The target is a predicted phosphoribosyltransferase from Actinomycetes, possibly a single domain of it, with this sequence: MIFRDRTEAGRLLAERVAETVGEGEHALVLALPRGGLPVAAPIAERLGADLDIVVVRKLGAPGWSEFGVGAIAEDGPPVYDRDNLRYARTTEQDMAETLAAERAELHRRVHRYRGSRPAPPVTGRVVVLVDDGLATGVTAHAALRWIRGRDPARVLLAVPVCAPQARDLLAPETDGVICLSAPPEFSAVGYWYEDFGQLTDDDVDEVLRRFHHALK

Its binding site is built mostly from loops and helices, mixing aromatic and charged side chains. The starting design is a helical minibinder of 72 residues: FERLYAGVKAYLNDEEKEILRQVYAEAEAAGNLRLFDIPKAFAEQAGIRDESRFDVISLQFRQVSFALEAAQ

This is the structural model for those sequences.
């Protein structure tokens, strides 16, 4: 299955999510920025749900920042991939400088997207975490840990496309994973979209403004 | 090389396959065949910038590296 763009994927995913989440549940849809926002917006509209974000940052290996060994979300603790740490010959102690730098950048992004608004009100809510796709799942993992630390009523993970291995890794951290396609030879998220352009911070602002005006 | 290649080739296009061969040959000639160093040099020369694609390829390189360690 190949989607035209993130918005179409979100509309299709919304119908699947609506089979398990009703409008009466007053769900909270949380997107992983930036790509998750155009997917999440149709879902939030379909459910009559609130929409917000969870800000995440990957943690790169020392000396090879592109190689992700973990992630952080919001003010939560780091989540590390032990096999990637072993492969990179890195300990959690070796990550101290990287973690500090990524927390600073994460806080800057939180202020950029959220300004003075409070963190999403997760406690007691049915939460649907959304991204445009799930490759390794490390950023979604960090987001799920942050969400679960705030005692939601339940948490679902919904993505249009996922690597089967990432789905299996994350399933124990959720009350359900919803995906439209789980191709066994998953090469990249963008391969499953005809239009997979980069999103800007202004794109994120526009989507959030639409929903946050309604919440005032 | 062939065991490394067999484990990752399904995730590479024809140009990337040739780049991997070249990167491996250069590391072998220099006497430095550390399996972790091969993917870094490969990604740089192949120009892989899509984060999710890089993550998937990196996972395959890791899996092959662990399998080769277990076989020793």
């Amino acid at each position: 299955m190949i989607f035209r763009d993130r918005t179409e994927a979100g509309r299709l995913l919304a119908e699947r999510v609506a089979e398990t989440v009703g409008e009466g549940e007053h769900a909270l849809v949380l997107a992983l920025p930036r790509g998750g926002l155009p997917v999440a917006a149709p879902i939030a509209e379909r459910l009559g749900a609130d929409l917000d974000i969870v800000v995440v940052r990957k943690l790169g290996a020392p000396g090879w920042s592109e190689f992700g060994v973990g992630a952080i979300a919001e003010d939560g603790p780091p989540v590390y991939d032990r096999d990637n740490l072993r492969y990179a010959r890195t300990t959690e102690q070796d990550m101290a400088e990287t973690l500090a730098a990524e927390r600073a950048e994460l806080h800057r992004r939180v202020h950029r997207y959220r300004g003075s608004r409070p963190a999403p009100p997760v406690t007691g809510r049915v939460v649907v975490l959304v991204d445009d796709g799930l490759a390794t799942g490390v950023t979604a993992h960090a987001a799920l840990r942050w969400i679960r630390g705030r005692d939601p009523a339940r948490v679902l993970l919904a993505v249009p496309v996922c690597a089967p291995q990432a789905r299996d890794l994350l399933a124990p951290e959720t009350d359900g994973v919803i995906c439209l396609s789980a191709p066994p030879e998953f090469s990249a998220v963008g391969y499953w979209y005809e239009d997979f352009g980069q999103l800007t911070d202004d794109d994120v602002d526009e989507v959030l403004r639409r929903f946050h005006h309604a919440l005032k | 090389f062939e065991r490394l290649y067999a484990g990752v080739k399904a995730y590479l296009n024809d140009e990337e396959k040739e780049i991997l061969r070249q990167v491996y040959a250069e590391a072998e000639a220099a006497g430095n065949l550390r399996l972790f160093d091969i993917p870094k040099a490969f990604a740089e020369q192949a120009g892989i910038r899509d984060e999710s694609r890089f993550d998937v390829i990196s996972l395959q390189f890791r899996q092959v590296s662990f399998a080769l360690e277990a076989a020793q």

The binder's third and fourth helices meet the target's aromatic W64, F67 and Y87, and the fourth also reaches target K58, D81 and the stretch from F186 to Y191. Every structure here, and every judgment of whether a mutation helps, harms or preserves binding, is computed rather than measured.

## Variant 1: F61M

Binder F61, in helix 4, only grazes target Y87. Grafting F61M onto the starting design is predicted to loosen its grip. The variant cannot be placed reliably on the target, and so faint an original contact does not explain why.

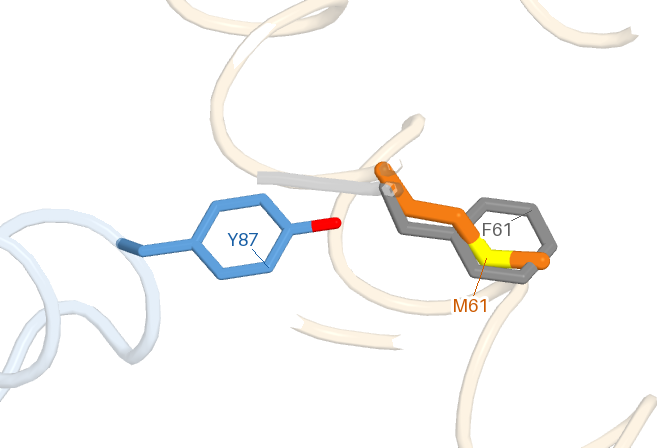
F61M beside target Y87, with the old side chain gray, the new one orange and target residues blue. Here and below, any dashes link polar atoms that lie close in one sampled model; the text follows the consensus of the predictions, so the two can differ.

## Variant 2: F61L

The same phenylalanine at the fringe of target Y87 becomes leucine. When F61L is introduced, predicted binding is weakened, and again no dependable pose emerges. Since two aliphatic replacements fall short, the ring may help support the binder's own fold.

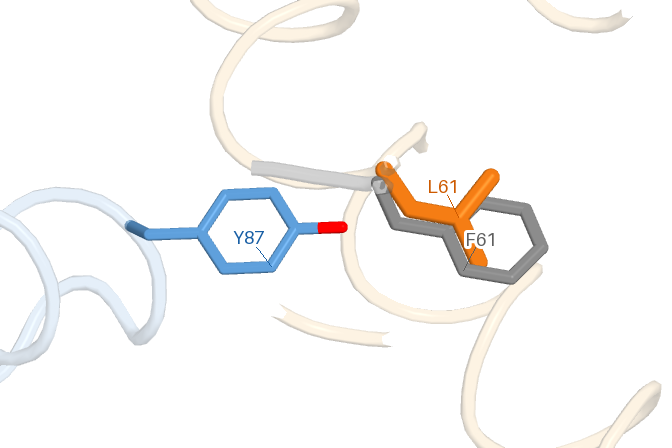
F61L beside target Y87.

## Variant 3: V56Q

Binder V56, in helix 4, rests against target F186 and S187. V56Q is predicted to make a worse binder. Its bound position is uncertain, but a longer, polar side chain plausibly suits this contact less than compact, nonpolar valine.

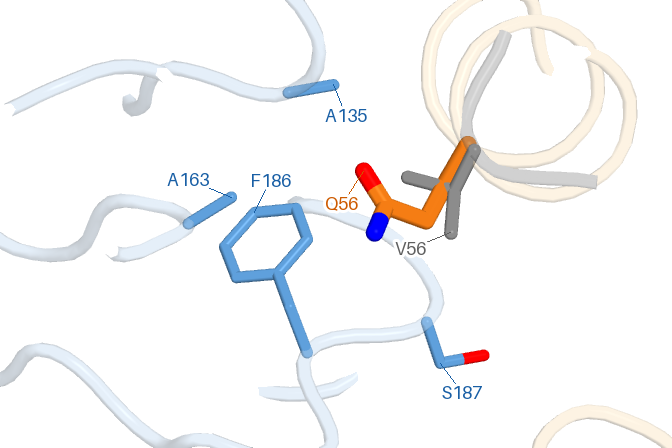
V56Q with target A135, A163, F186 and S187.

## Variant 4: E51K

Binder E51, in helix 4, lies against target K58 and forms a salt bridge with it. For E51K, computed binding is lower. No reliable complex results, probably because the mutation turns an attracting pair into two positive charges.

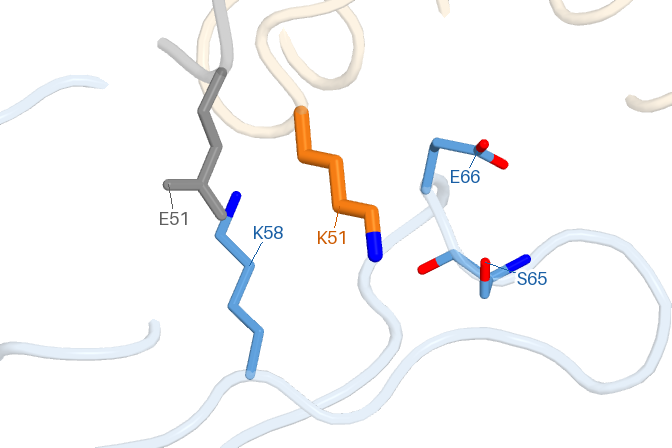
E51K, laid onto the earlier design's pose, with target K58, S65 and E66.

## Variant 5: R34D

Binder R34, in the loop before helix 3, has no lasting contact with the target. Grafting R34D onto the starting design greatly improves its modelled grip. D34 forms a salt bridge with target R89, and the backbone of binder L35 gains a hydrogen bond to target Y87. The charge reversal likely replaces repulsion with attraction and lets the neighboring backbone settle. R34D is carried forward.

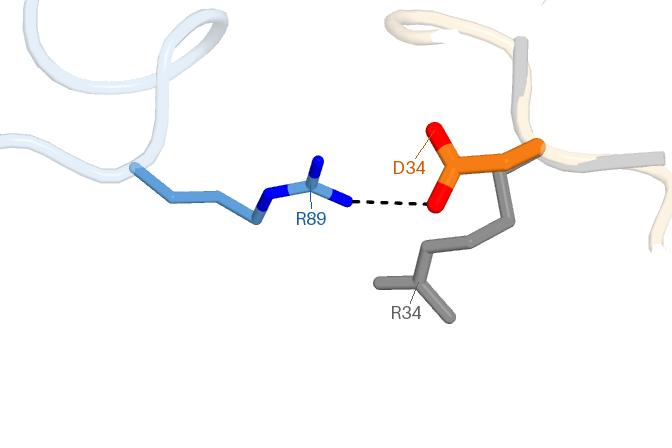
R34D with target R89.

## Variant 6: D37W

In the best design so far, binder D37 in helix 3 also pairs with target R89. When D37W is introduced, predicted binding is greatly weakened. The tryptophan leans on target G63 instead, while binder K40 loses its hydrogen bond to that residue's backbone and binder R62 its salt bridge to target D83. The bulky ring seems both to remove a charge pair and to disturb others.

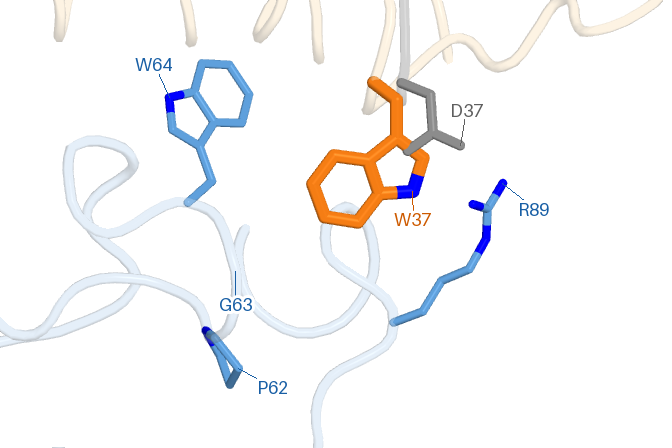
D37W with target P62, G63, W64 and R89.

## Variant 7: R62H

Binder R62, in helix 4, forms salt bridges with target D81 and D83, hydrogen-bonds to N84, and lies against D83, N84 and Y87. R62H is expected to make a far worse binder. It yields no trustworthy pose; histidine, shorter and mostly neutral, presumably cannot sustain this network.

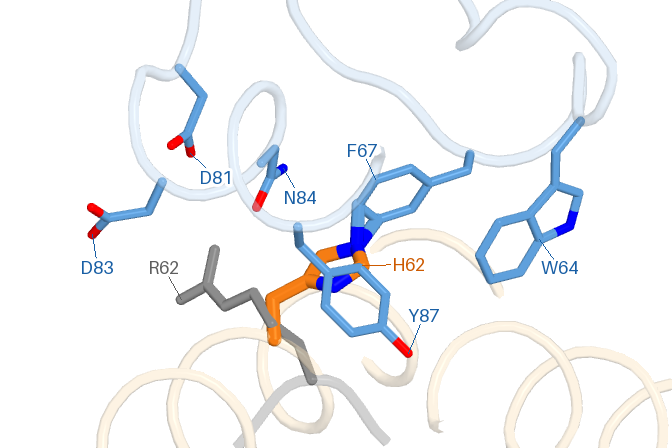
R62H with target W64, F67, D81, D83, N84 and Y87.

## Variant 8: K40R

Binder K40, in helix 3, runs along target W64 and hydrogen-bonds to the backbone of G63. For K40R, computed binding is about steady. Arginine keeps both contacts, apparently serving equally as a long hydrogen-bond donor, and binder P39 gains contact with target W64. The design retains lysine.

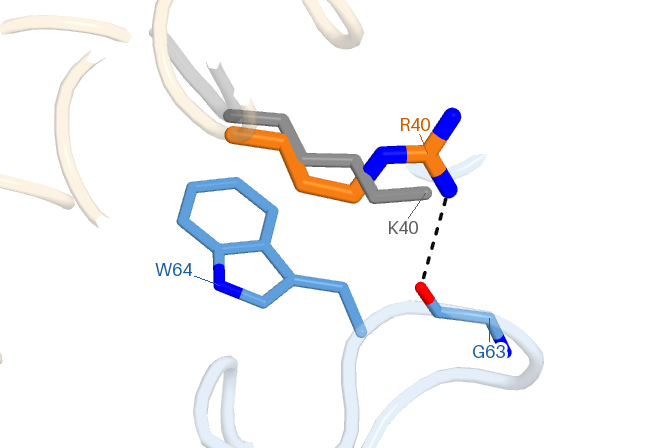
K40R with target G63 and W64.

## Variant 9: F66L

Binder F66, in helix 4, covers target D83, R86 and Y87. Grafting F66L onto the best design so far loosens its predicted grip. Leucine makes no persistent contact, and binder R62 loses its bridge to target D83. The larger ring probably spans a gap and helps position that arginine.

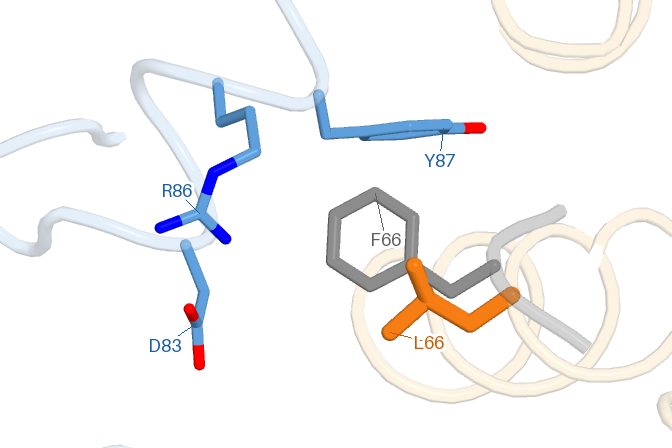
F66L with target D83, R86 and Y87.

## Variant 10: R62L

Leucine now replaces the binder arginine that engages target D81, D83, N84 and Y87. When R62L is introduced, modelled binding is greatly weakened, with no convincing bound arrangement. Taken with R62H, this suggests that the acidic patch needs charge, reach and hydrogen-bond donors.

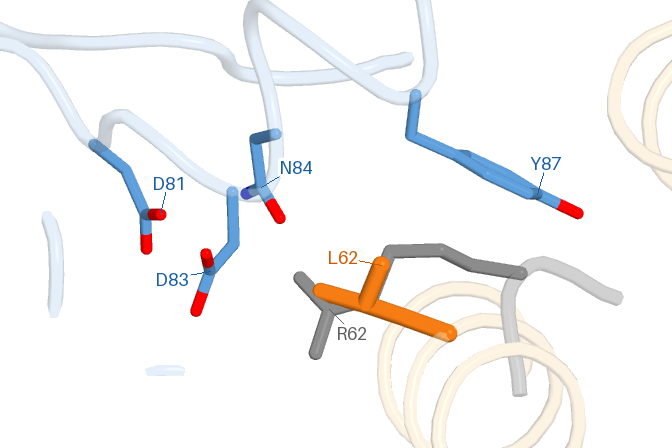
R62L with target D81, D83, N84 and Y87.

## Variant 11: Y11R

Binder Y11, in helix 1, only brushes target F186 and S187. Y11R is predicted to make a better binder. Arginine hydrogen-bonds to the target's F186 backbone and to S187, likely because its flexible chain brings donors within reach of the loop. Elsewhere, binder L59 gains contact with target T136, while binder F54 parts from target F67. Y11R joins R34D.

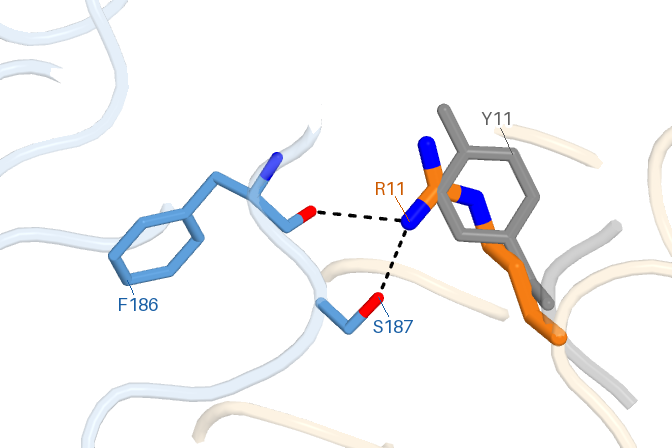
Y11R with target F186 and S187.

## Variant 12: P39Q

Binder P39, in helix 3, now makes only glancing contact with target W64 and Y87. For P39Q, predicted binding is higher. Glutamine lies against W64 and hydrogen-bonds to Y87, and binder F54 regains target F67. Its length and amide tip appear to serve both aromatic residues, and removing proline may also relax the helix. P39Q is kept.

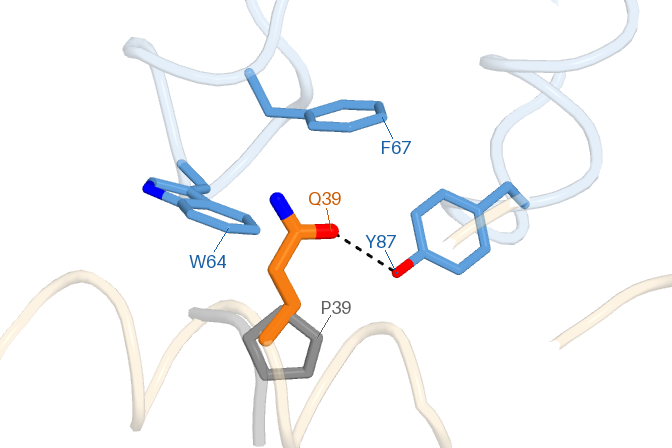
P39Q with target W64, F67 and Y87.

## Variant 13: S52V

Binder S52, in helix 4, touches target V189 and hydrogen-bonds to its backbone. Grafting S52V onto the best design so far loosens its computed grip. Valine sits against target S187, A188 and Y191 instead. Although binder D34 gains packing with target R89, binder E51 and V56 lose theirs with target K58 and F186 respectively, and binder R53 loses its hydrogen bond to target Y191. The small hydroxyl probably anchors this end of the helix.

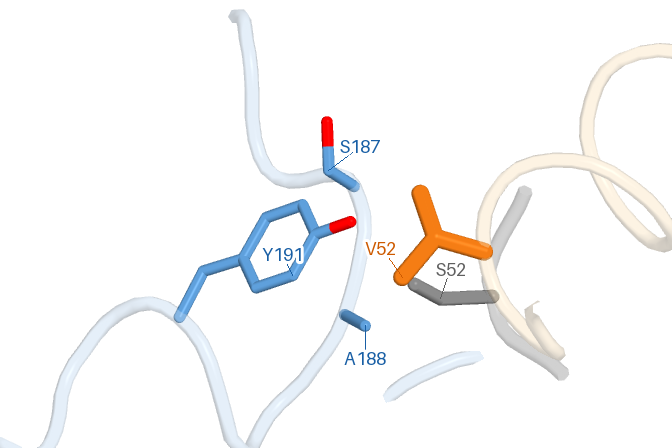
S52V, with the old binder laid onto the new pose, beside target S187, A188 and Y191.

## Variant 14: K40M

Methionine replaces the binder lysine that touches target W64 and bonds to the G63 backbone. When K40M is introduced, predicted binding is weakened. M40 contacts target W64 and F67 but lacks the hydrogen bond, and binder Q39, A43 and F54 all lose their packing against W64. Since arginine is tolerated, a positively charged donor at the tip seems to matter.

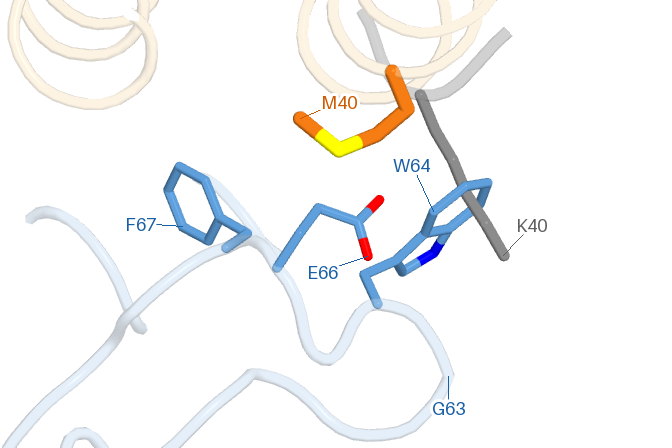
K40M with target G63, W64, E66 and F67.

## Variant 15: S65N

Binder S65, in helix 4, rests on target Y87. S65N is predicted to be a roughly neutral change. Asparagine makes the same contact, its amide apparently adding little, so serine stays.

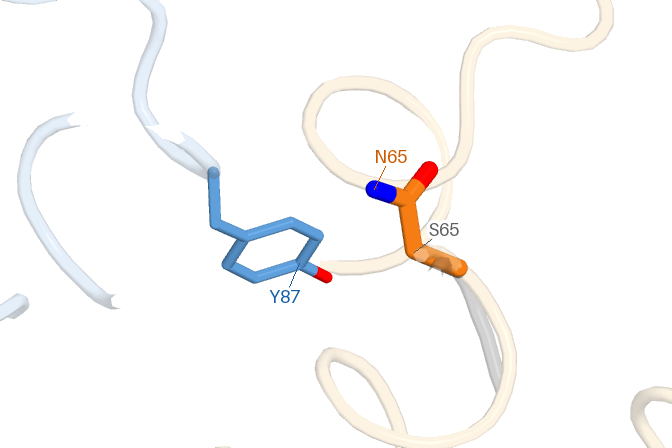
S65N with target Y87.

## Variant 16: L35P

Binder L35, at the start of helix 3, hydrogen-bonds through its backbone to target Y87. For L35P, modelled binding is higher. That bond persists and binder F66 loses contact with Y87, so the contacts do not explain the gain. A more compact residue may fit the beginning of the helix better. L35P is carried forward.

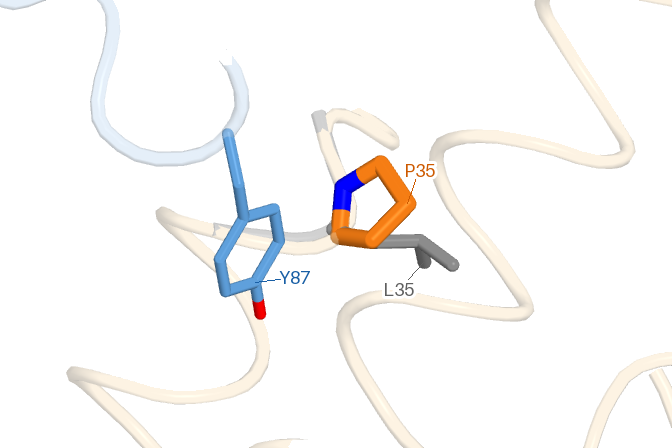
L35P with target Y87.

## Variant 17: P35V

Valine replaces the new binder proline, whose backbone bonds to target Y87. Grafting P35V onto the best design so far leaves its predicted grip essentially unchanged. Valine trades the hydrogen bond for packing against Y87, suggesting that proline's ring is not essential and another compact residue can serve. Proline stays.

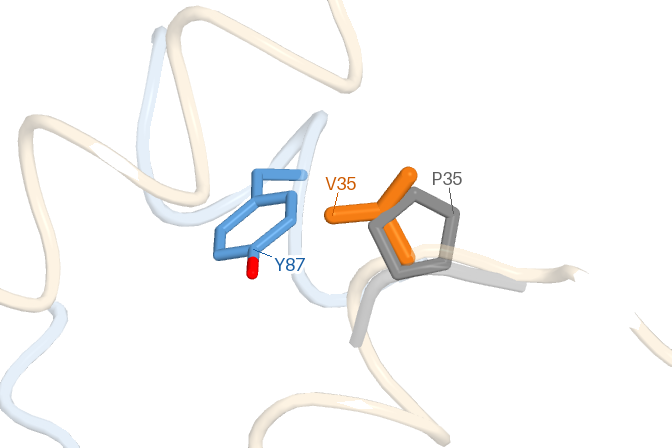
P35V with target Y87.

## What the target favors

The best design overall carries Y11R/R34D/L35P/P39Q, has a confidently modelled interface, and is predicted to bind far better than the start: FERLYAGVKARLNDEEKEILRQVYAEAEAAGNLDPFDIQKAFAEQAGIRDESRFDVISLQFRQVSFALEAAQ

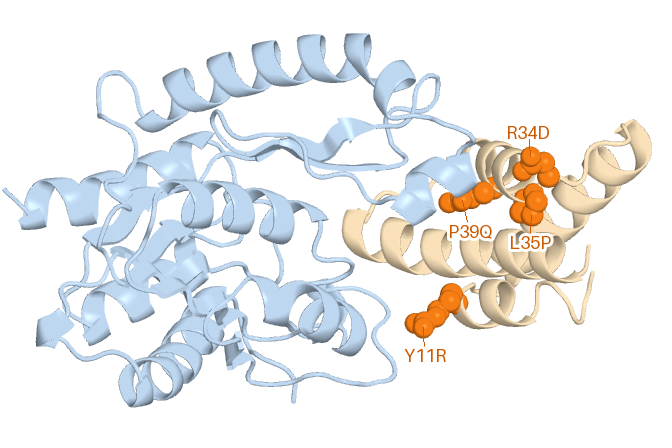
The final complex, with the target pale blue, the binder pale orange and the side chains that differ from the start as orange spheres.

The predictions favor a binder that lays F36 and F54 against the target's aromatic W64 and F67 and surrounds that contact with complementary charges. The largest effects point to acidic residues at binder positions 34 and 37, facing target R89, and arginine at 62, facing the patch around target D81. An acid at binder position 51 likewise suits target K58.

They also favor hydrogen-bond donors that reach the target's backbone: arginine at binder position 11, lysine or arginine at 40, and serine at 52. Elsewhere on the binder, they prefer glutamine at 39, proline or valine at 35, valine at 56 and phenylalanine at 61 and 66, while 65 accepts serine or asparagine. They argue against placing like charges face to face, shrinking those two phenylalanines, and exchanging a polar anchor for a hydrophobic side chain, even one that finds new contacts.